Biochemist: The target is SdhE, an FAD assembly factor from Reinekea, possibly just one domain of it. Its sequence is: MLELDVILLPFTEKRYRDLSPEDQRDYHALINCEDQDLFNWFMEKAVCPDPSIRRMVNLVLEHARQG

The starting binder is an antibody Fv, numbered sequentially along each chain: VH: QVQLQESGPGLVKPSETLSLTCTVSGGSVSSSYYLWGWIRQPPGKGLEWIGSINSKKSTSYNPSLKSRVTISVDTSKNQFSLKMNSMTAADTAVYYCARQKLVLDTGSGPYMSFYFDYWGQGTLVTVSS VL: QSALTQPPSVSGAPGQRVAISCTGSSANIGPIYAVHWYQQLPRTAPKLLIYGNKKRASGVPDRFSGSQSGTSASLVITGLQPEDEADYFCQSGDSSLRAEVFGTGTKVTVL

This is the structural model for those sequences.
């Protein structure tokens, strides 16, 4: 989805390389989720049950809100 | 300040291919924060979205036009382009390029929606035999 | 079918209030998409006026306001001025058409 690209690509380009190795693995888990799940989590229509992925959702949203 | 400028021929013969280029200044077509779009307006009529492209060359097209439209980006020239095949008189319009931006709101009425914040001045394309 | 319907024209005297409706469906306005508004002065490109239902673009006077309810939206101009004479278009995404869609357009005439 182009909407997800506009949210995720800036984070990948500007924040990914500065993440810890553990956070990088959690980010890969996030981007491998289904587009519908990602859409619902970023819209805050649902909460991701996995705490590690949920933390990454929040980091991505923080970055999107600053931009 | 971001500025967009359309360029290309103003006259196209029926069945030929329209080729337009949008030059971006004061900003970068490589930015992952934006899409780059084409919109047209037949004389005296409304606006029709043609399609958009992101910095990674992923595209979205109006389904009514998708079979004959190609949008591309040239990051080295800071440009993006429109090709539209099989032009007819019905395609006579002013063609605009525009920057497309996402607005996200997660409050009580959440939404994720695209809008066009900067537009080129437009170029009239006439399809005439 | 047209995705977003607007009245063809509205008119008002200087200083008055005019309202422009934008009527959509469950495929566009309200479910996951906001409404955006553009002003098009004669022989010029459209210019962003309102985005995200009610947020004013930079430099837009506060006499322009937007709202959304159900599958409809409204642009209101208070204190109408001669320079407001223009065409106004609403715009939204549409999940059924998988497209960005514009309203049919409204000409505002200042009497």
């Amino acid at each position: 989805m182009l909407e997800l690209d506009v949210i995720l690509l800036p984070f990948t380009e500007k924040r990914y390389r500065d993440l810890s190795p553990e956070d990088q693995r959690d980010y890969h888990a996030l981007i491998n989720c289904e587009d519908q799940d990602l859409f619902n989590w970023f819209m805050e229509k649902a909460v991701c049950p996995d705490p590690s992925i949920r933390r990454m959702v929040n980091l991505v949203l923080e970055h999107a809100r600053q931009g | 300040q971001v500025q967009l400028q359309e360029s290309g021929p103003g006259l196209v013969k029926p069945s030929e291919t329209l080729s337009l280029t949008c030059t971006v200044s004061g900003g970068s077509v490589s930015s992952s924060y934006y899409l780059w779009g084409w919109i047209r307006q037949p004389p005296g009529k409304g606006l029709e979205w043609i399609g958009s492209i992101n910095s990674k060359k992923s595209t979205s097209y109006n389904p009514s036009l998708k079979s004959r439209v190609t949008i591309s980006v040239d990051t080295s020239k800071n440009q993006f382009s429109l090709k539209m095949n099989s032009m007819t008189a019905a395609d006579t319009a002013v063609y605009y390029c525009a920057r497309q931006k996402l607005v996200l709101d997660t409050g009580s009425g959440p939404y994720m929606s695209f809008y066009f914040d900067y537009w080129g001045q437009g170029t009239l394309v006439t399809v005439s035999s | 079918q047209s995705a977003l319907t607007q009245p063809p024209s509205v008119s008002g005297a200087p200083g008055q209030r005019v309202a422009i409706s934008c009527t959509g469906s469950s495929a566009n306005i309200g479910p996951i998409y906001a409404v955006h508004w553009y002003q098009q002065l004669p022989r010029t490109a459209p210019k962003l006026l309102i985005y995200g239902n009610k947020k004013r673009a930079s430099g837009v006077p506060d006499r322009f306001s937007g709202s959304q309810s159900g599958t409809s939206a409204s642009l209101v101009i208070t204190g109408l001025q001669p320079e407001d004479e223009a065409d106004y278009f609403c715009q939204s995404g549409d999940s059924s058409l998988r497209a960005e869609v514009f309203g049919t357009g409204t000409k505002v005439t200042v009497l």

Where is the site?

Structural biologist: It is mostly helical, taking in target L2 to E13, F39 to K45, and residues near the C-terminus. All the structures and binding effects we discuss are computed, not measured.

Biochemist: The first round is heavy-chain M112I, in CDR-H3. What happens?

Structural biologist: It is predicted to be deleterious. Methionine lies against target E3, I7, F39 and M43, while the isoleucine variant cannot be placed reliably. A flexible, unbranched chain may suit this largely hydrophobic patch better.

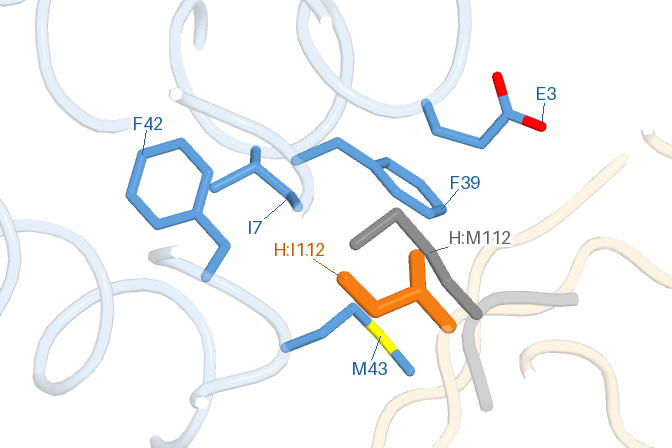
Heavy-chain M112I near target E3, I7, F39, F42 and M43, with the old side chain gray, the new one orange and target residues blue. These views use one predicted model apiece and draw its polar contacts as dashes; the text follows the consensus of the predictions, so the two can differ.

Biochemist: What about heavy-chain Y33S in CDR-H1, together with L104N in CDR-H3?

Structural biologist: The pair is predicted to be deleterious. Y33 rests on target P10 and hydrogen-bonds to H63, and L104 grazes F42, M43 and L61. Both substitutions remove nonpolar surface, but the variant's pose is uncertain and neither can be blamed alone.

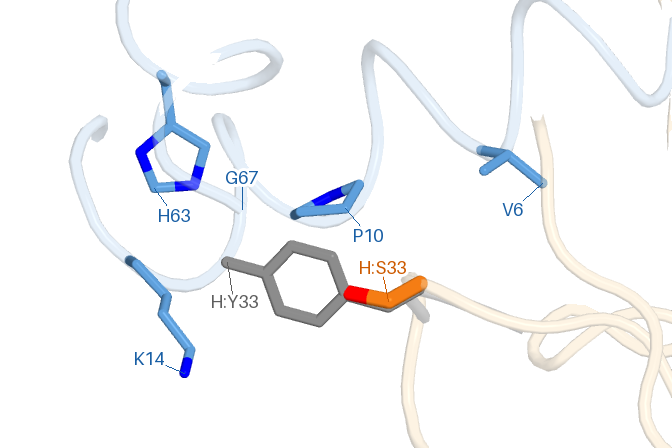
Heavy-chain Y33S, overlaid on the earlier pose, with target V6, P10, K14, H63 and G67.

Biochemist: And heavy-chain L35F, in CDR-H1?

Structural biologist: The prediction is deleterious. Leucine sits against target L2 and V6. No dependable pose emerges with phenylalanine, whose ring may be too bulky here.

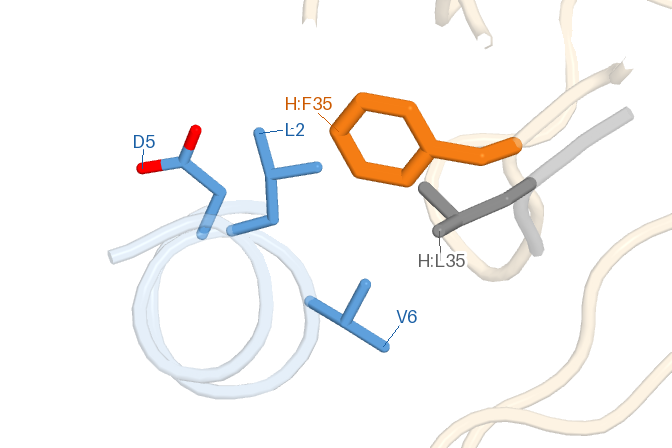
Heavy-chain L35F with target L2, D5 and V6.

Biochemist: How does heavy-chain Y33D fare?

Structural biologist: It is predicted to be deleterious. The new contacts are uncertain, but aspartate offers no ring to cover target P10 and has less reach toward H63.

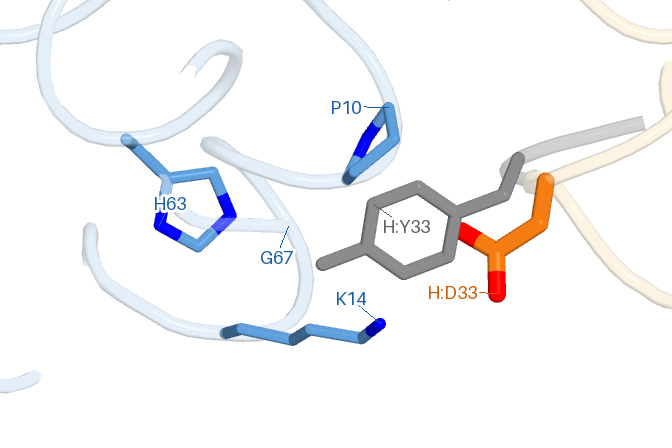
Heavy-chain Y33D with target P10, K14, H63 and G67.

Biochemist: Next is heavy-chain L102F, in CDR-H3.

Structural biologist: A deleterious effect is predicted. Leucine meets target V6 and I7, and the variant has no trustworthy pose. Both side chains are hydrophobic, so shape probably matters.

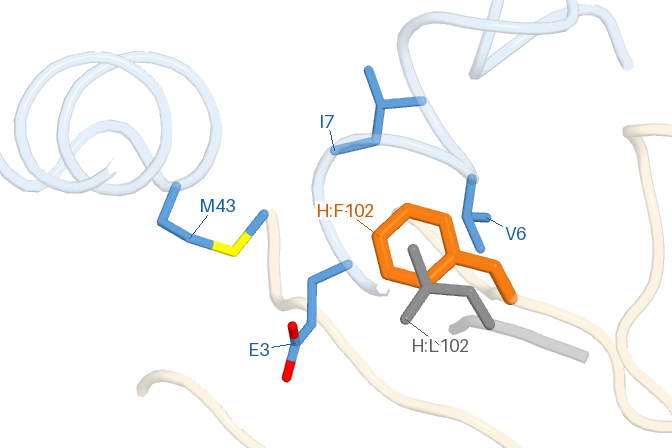
Heavy-chain L102F with target E3, V6, I7 and M43.

Biochemist: What does heavy-chain S58K do in CDR-H2?

Structural biologist: It is predicted to be beneficial. Serine only brushes target L2 and D5, whereas lysine lies along L2 and forms a salt bridge with D5. That apparently outweighs losing the heavy-chain N54 hydrogen bond to D5 and the S60 contact with L2. This becomes the best design so far.

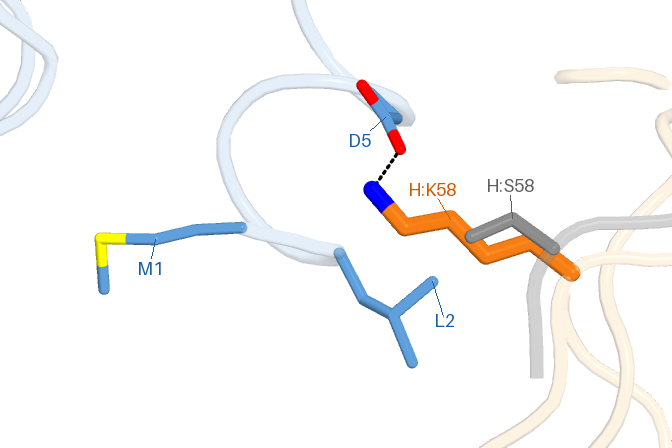
Heavy-chain S58K with target M1, L2 and D5.

Biochemist: And heavy-chain M112I on that background?

Structural biologist: Again it is predicted to be deleterious. Methionine still spans target E3, I7, F39 and M43, and isoleucine still leaves the placement unresolved.

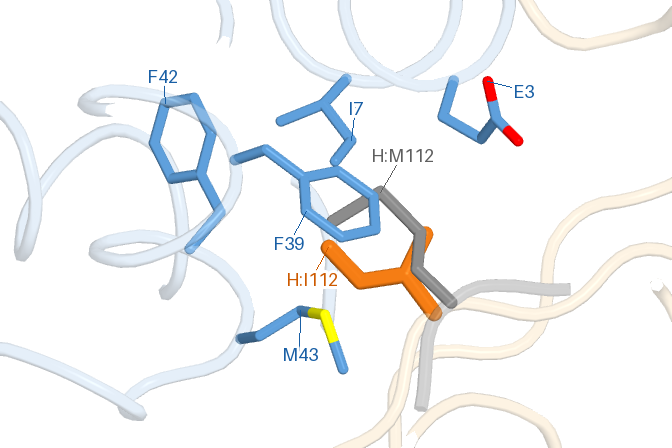
Heavy-chain M112I with target E3, I7, F39, F42 and M43.

Biochemist: What about heavy-chain Y33S by itself?

Structural biologist: It is predicted to be deleterious. In this design tyrosine contacts target P10 without the H63 hydrogen bond, so the ring itself seems to matter. The serine variant's pose is unclear.

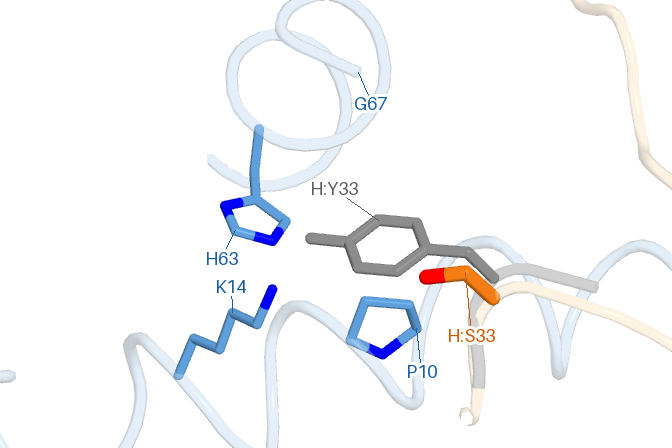
Heavy-chain Y33S with target P10, K14, H63 and G67.

Biochemist: The next round tries heavy-chain L102R.

Structural biologist: The predicted effect is strongly deleterious. Leucine now touches target E3, V6 and I7. Arginine yields no reliable pose; despite the nearby E3, a long charged side chain probably fits poorly against V6 and I7.

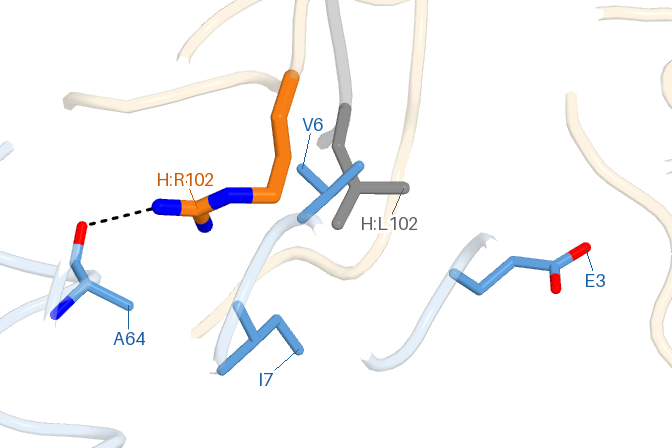
Heavy-chain L102R with target E3, V6, I7 and A64.

Biochemist: And heavy-chain L104I?

Structural biologist: That substitution is predicted to be deleterious. Leucine rests against target M43, while isoleucine merely skims I7, and heavy-chain T106 loses M43 too. Moving the branch may shift the loop.

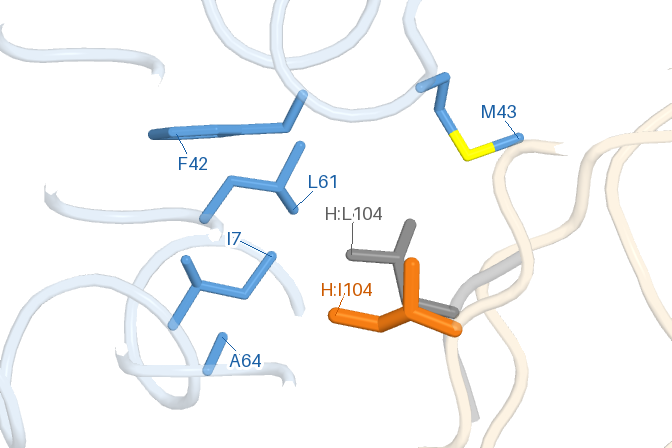
Heavy-chain L104I with target I7, F42, M43, L61 and A64.

Biochemist: How about heavy-chain L35V?

Structural biologist: It is predicted to be strongly beneficial, and is carried forward. Valine keeps target L2 but gives up V6. Heavy-chain S60 regains L2, and light-chain E100 comes near the like-charged target E3. These contacts hardly explain so large a gain, though relief of crowding would fit the phenylalanine result.

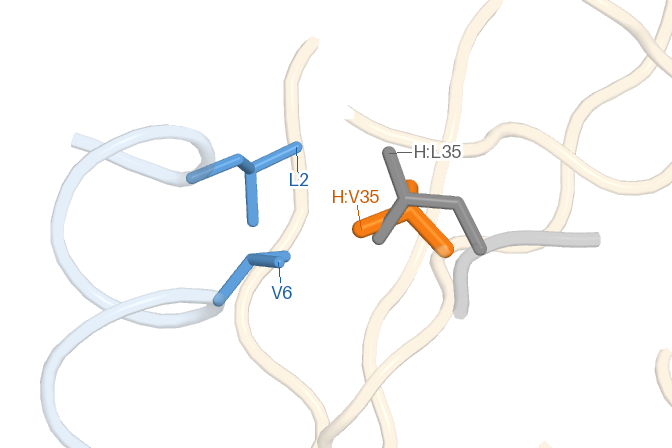
Heavy-chain L35V with target L2 and V6.

Biochemist: With valine in place, what does heavy-chain M112I do?

Structural biologist: It is still predicted to be deleterious. Both side chains contact target E3, I7, F39, F42 and M43, but light-chain I32 loses M43. The same neighbours evidently need not mean the same fit.

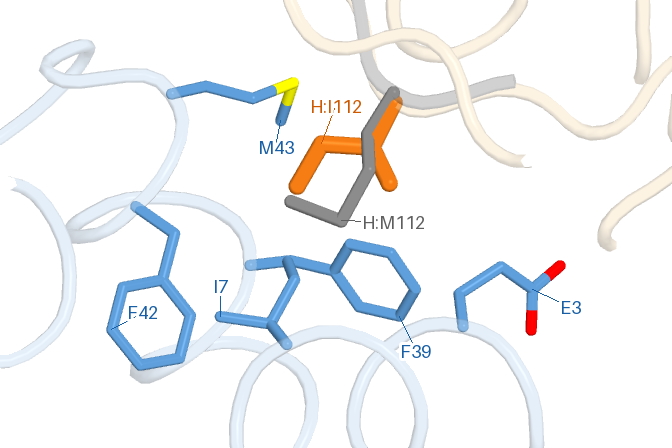
Heavy-chain M112I with target E3, I7, F39, F42 and M43.

Biochemist: And heavy-chain Y33N?

Structural biologist: Its predicted effect is deleterious. Tyrosine lies against target P10, whereas asparagine only grazes V6 and P10. Like serine and aspartate, it seems too small and polar to replace the ring.

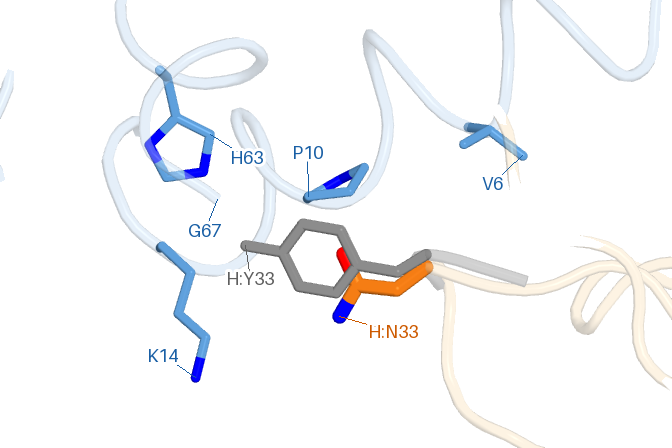
Heavy-chain Y33N with target V6, P10, K14, H63 and G67.

Biochemist: What comes of heavy-chain S60E, in CDR-H2?

Structural biologist: It is predicted to be neutral. Glutamate keeps serine's contact with target L2 and adds a hydrogen bond to its backbone, but brings negative charge near E3. The effects may cancel, and serine stays.

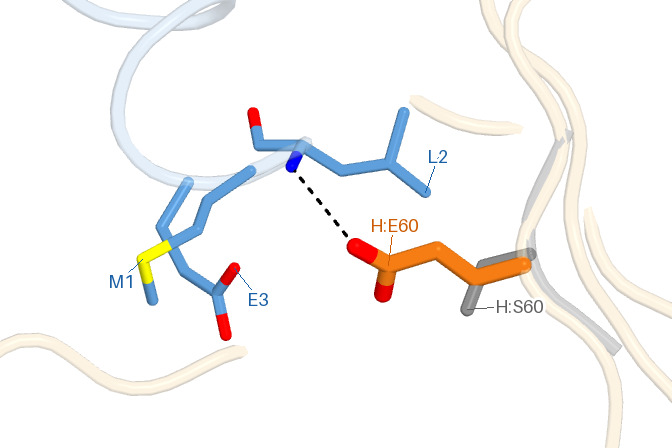
Heavy-chain S60E with target M1, L2 and E3.

Biochemist: Now light-chain I32V and Y33R, both in CDR-L1.

Structural biologist: Together they are predicted to be beneficial. Valine keeps isoleucine's contacts with target F39 and M43 and adds K45. Arginine forms a salt bridge with E3, which tyrosine scarcely reaches, while light-chain P31 loses a backbone hydrogen bond to K45. Charge pairing plausibly helps, but the credit cannot be divided. Both enter the best design so far.

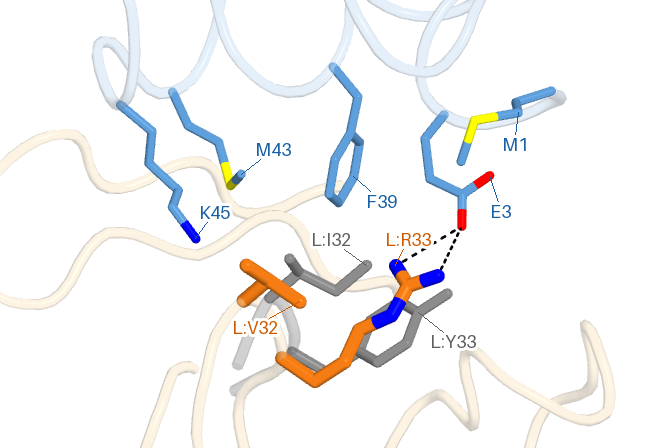
Light-chain I32V and Y33R with target M1, E3, F39, M43 and K45.

Biochemist: And heavy-chain T106N, in CDR-H3?

Structural biologist: It is predicted to be deleterious. Threonine touches target M43 and E44 and hydrogen-bonds to E44 and R65; asparagine makes no lasting contact. The loop seems to lose an anchor: heavy-chain L104 trades M43 for I7, P110 loses K45, and M112 gains F42.

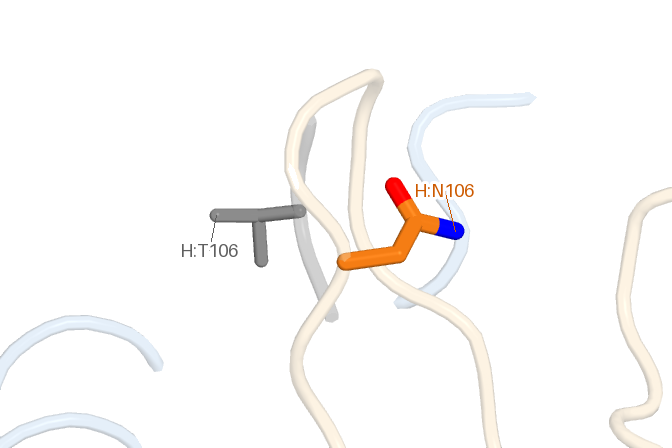
Heavy-chain T106N, with the earlier binder overlaid on the new pose and no target residue close enough to draw.

Biochemist: What about heavy-chain S60T with F114Q, in CDR-H2 and CDR-H3?

Structural biologist: The combination is predicted to be strongly deleterious. S60 touches target L2, and F114 covers L2, E3 and V6. Losing that ring is the likelier cause, but the substitutions come together and the new pose is unreliable.

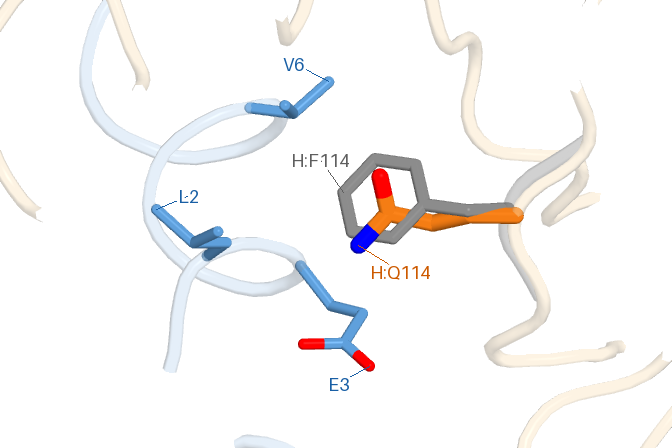
Heavy-chain F114Q, overlaid on the earlier pose, with target L2, E3 and V6.

Biochemist: And heavy-chain L104I with light-chain R33Y?

Structural biologist: A strongly deleterious effect is predicted. Position 104 swaps target M43 for I7, tyrosine loses arginine's salt bridge with E3 and finds no stable partner, and light-chain V32 loses K45. L104I alone has a milder predicted cost on an earlier design, suggesting that the arginine matters too.

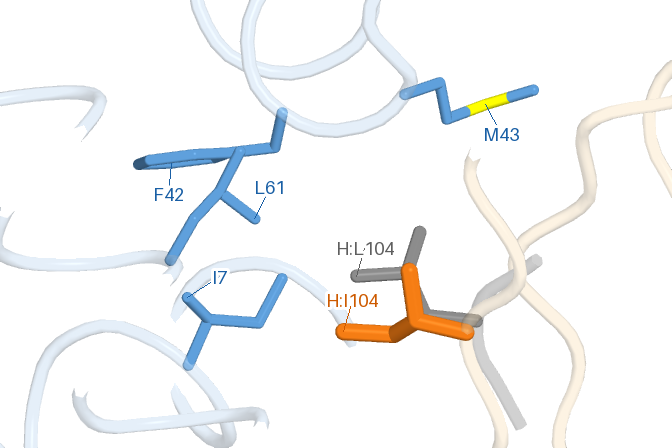
Heavy-chain L104I with target I7, F42, M43 and L61.

Biochemist: Which design is best overall?

Structural biologist: The one with heavy-chain L35V and S58K and light-chain I32V and Y33R. It is predicted to be far better than the start, with a confidently modelled interface: VH: QVQLQESGPGLVKPSETLSLTCTVSGGSVSSSYYVWGWIRQPPGKGLEWIGSINSKKKTSYNPSLKSRVTISVDTSKNQFSLKMNSMTAADTAVYYCARQKLVLDTGSGPYMSFYFDYWGQGTLVTVSS VL: QSALTQPPSVSGAPGQRVAISCTGSSANIGPVRAVHWYQQLPRTAPKLLIYGNKKRASGVPDRFSGSQSGTSASLVITGLQPEDEADYFCQSGDSSLRAEVFGTGTKVTVL

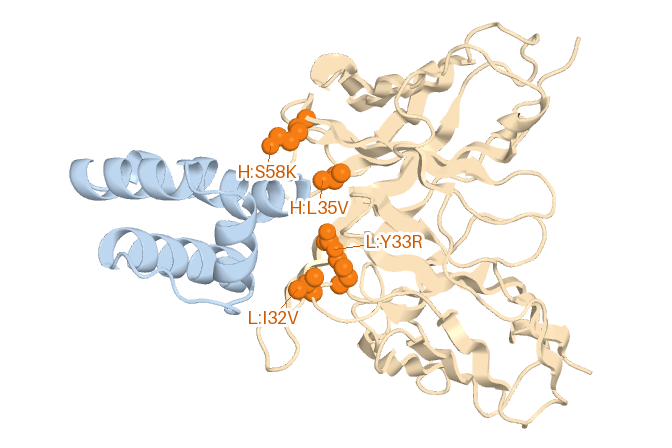
The final complex, with the target pale blue, the binder pale orange and side chains that differ from the start as orange spheres.

Biochemist: So what does this target want from a binder?

Structural biologist: The predictions favor well-fitted nonpolar side chains over target L2, V6, I7, P10, F39 and M43. On the heavy chain, that means a compact valine at 35, leucines at 102 and 104, methionine at 112, tyrosine at 33 and probably phenylalanine at 114. Light-chain V32 adds cover over F39 and M43.

Around that patch they favor positive partners for the target's acids, heavy-chain K58 for D5 and probably light-chain R33 for E3, along with heavy-chain T106 to hydrogen-bond to E44 and R65. On the heavy chain, they argue against phenylalanine at 35 or 102, arginine at 102, isoleucine at 104 or 112, asparagine at 106 and small polar residues at 33.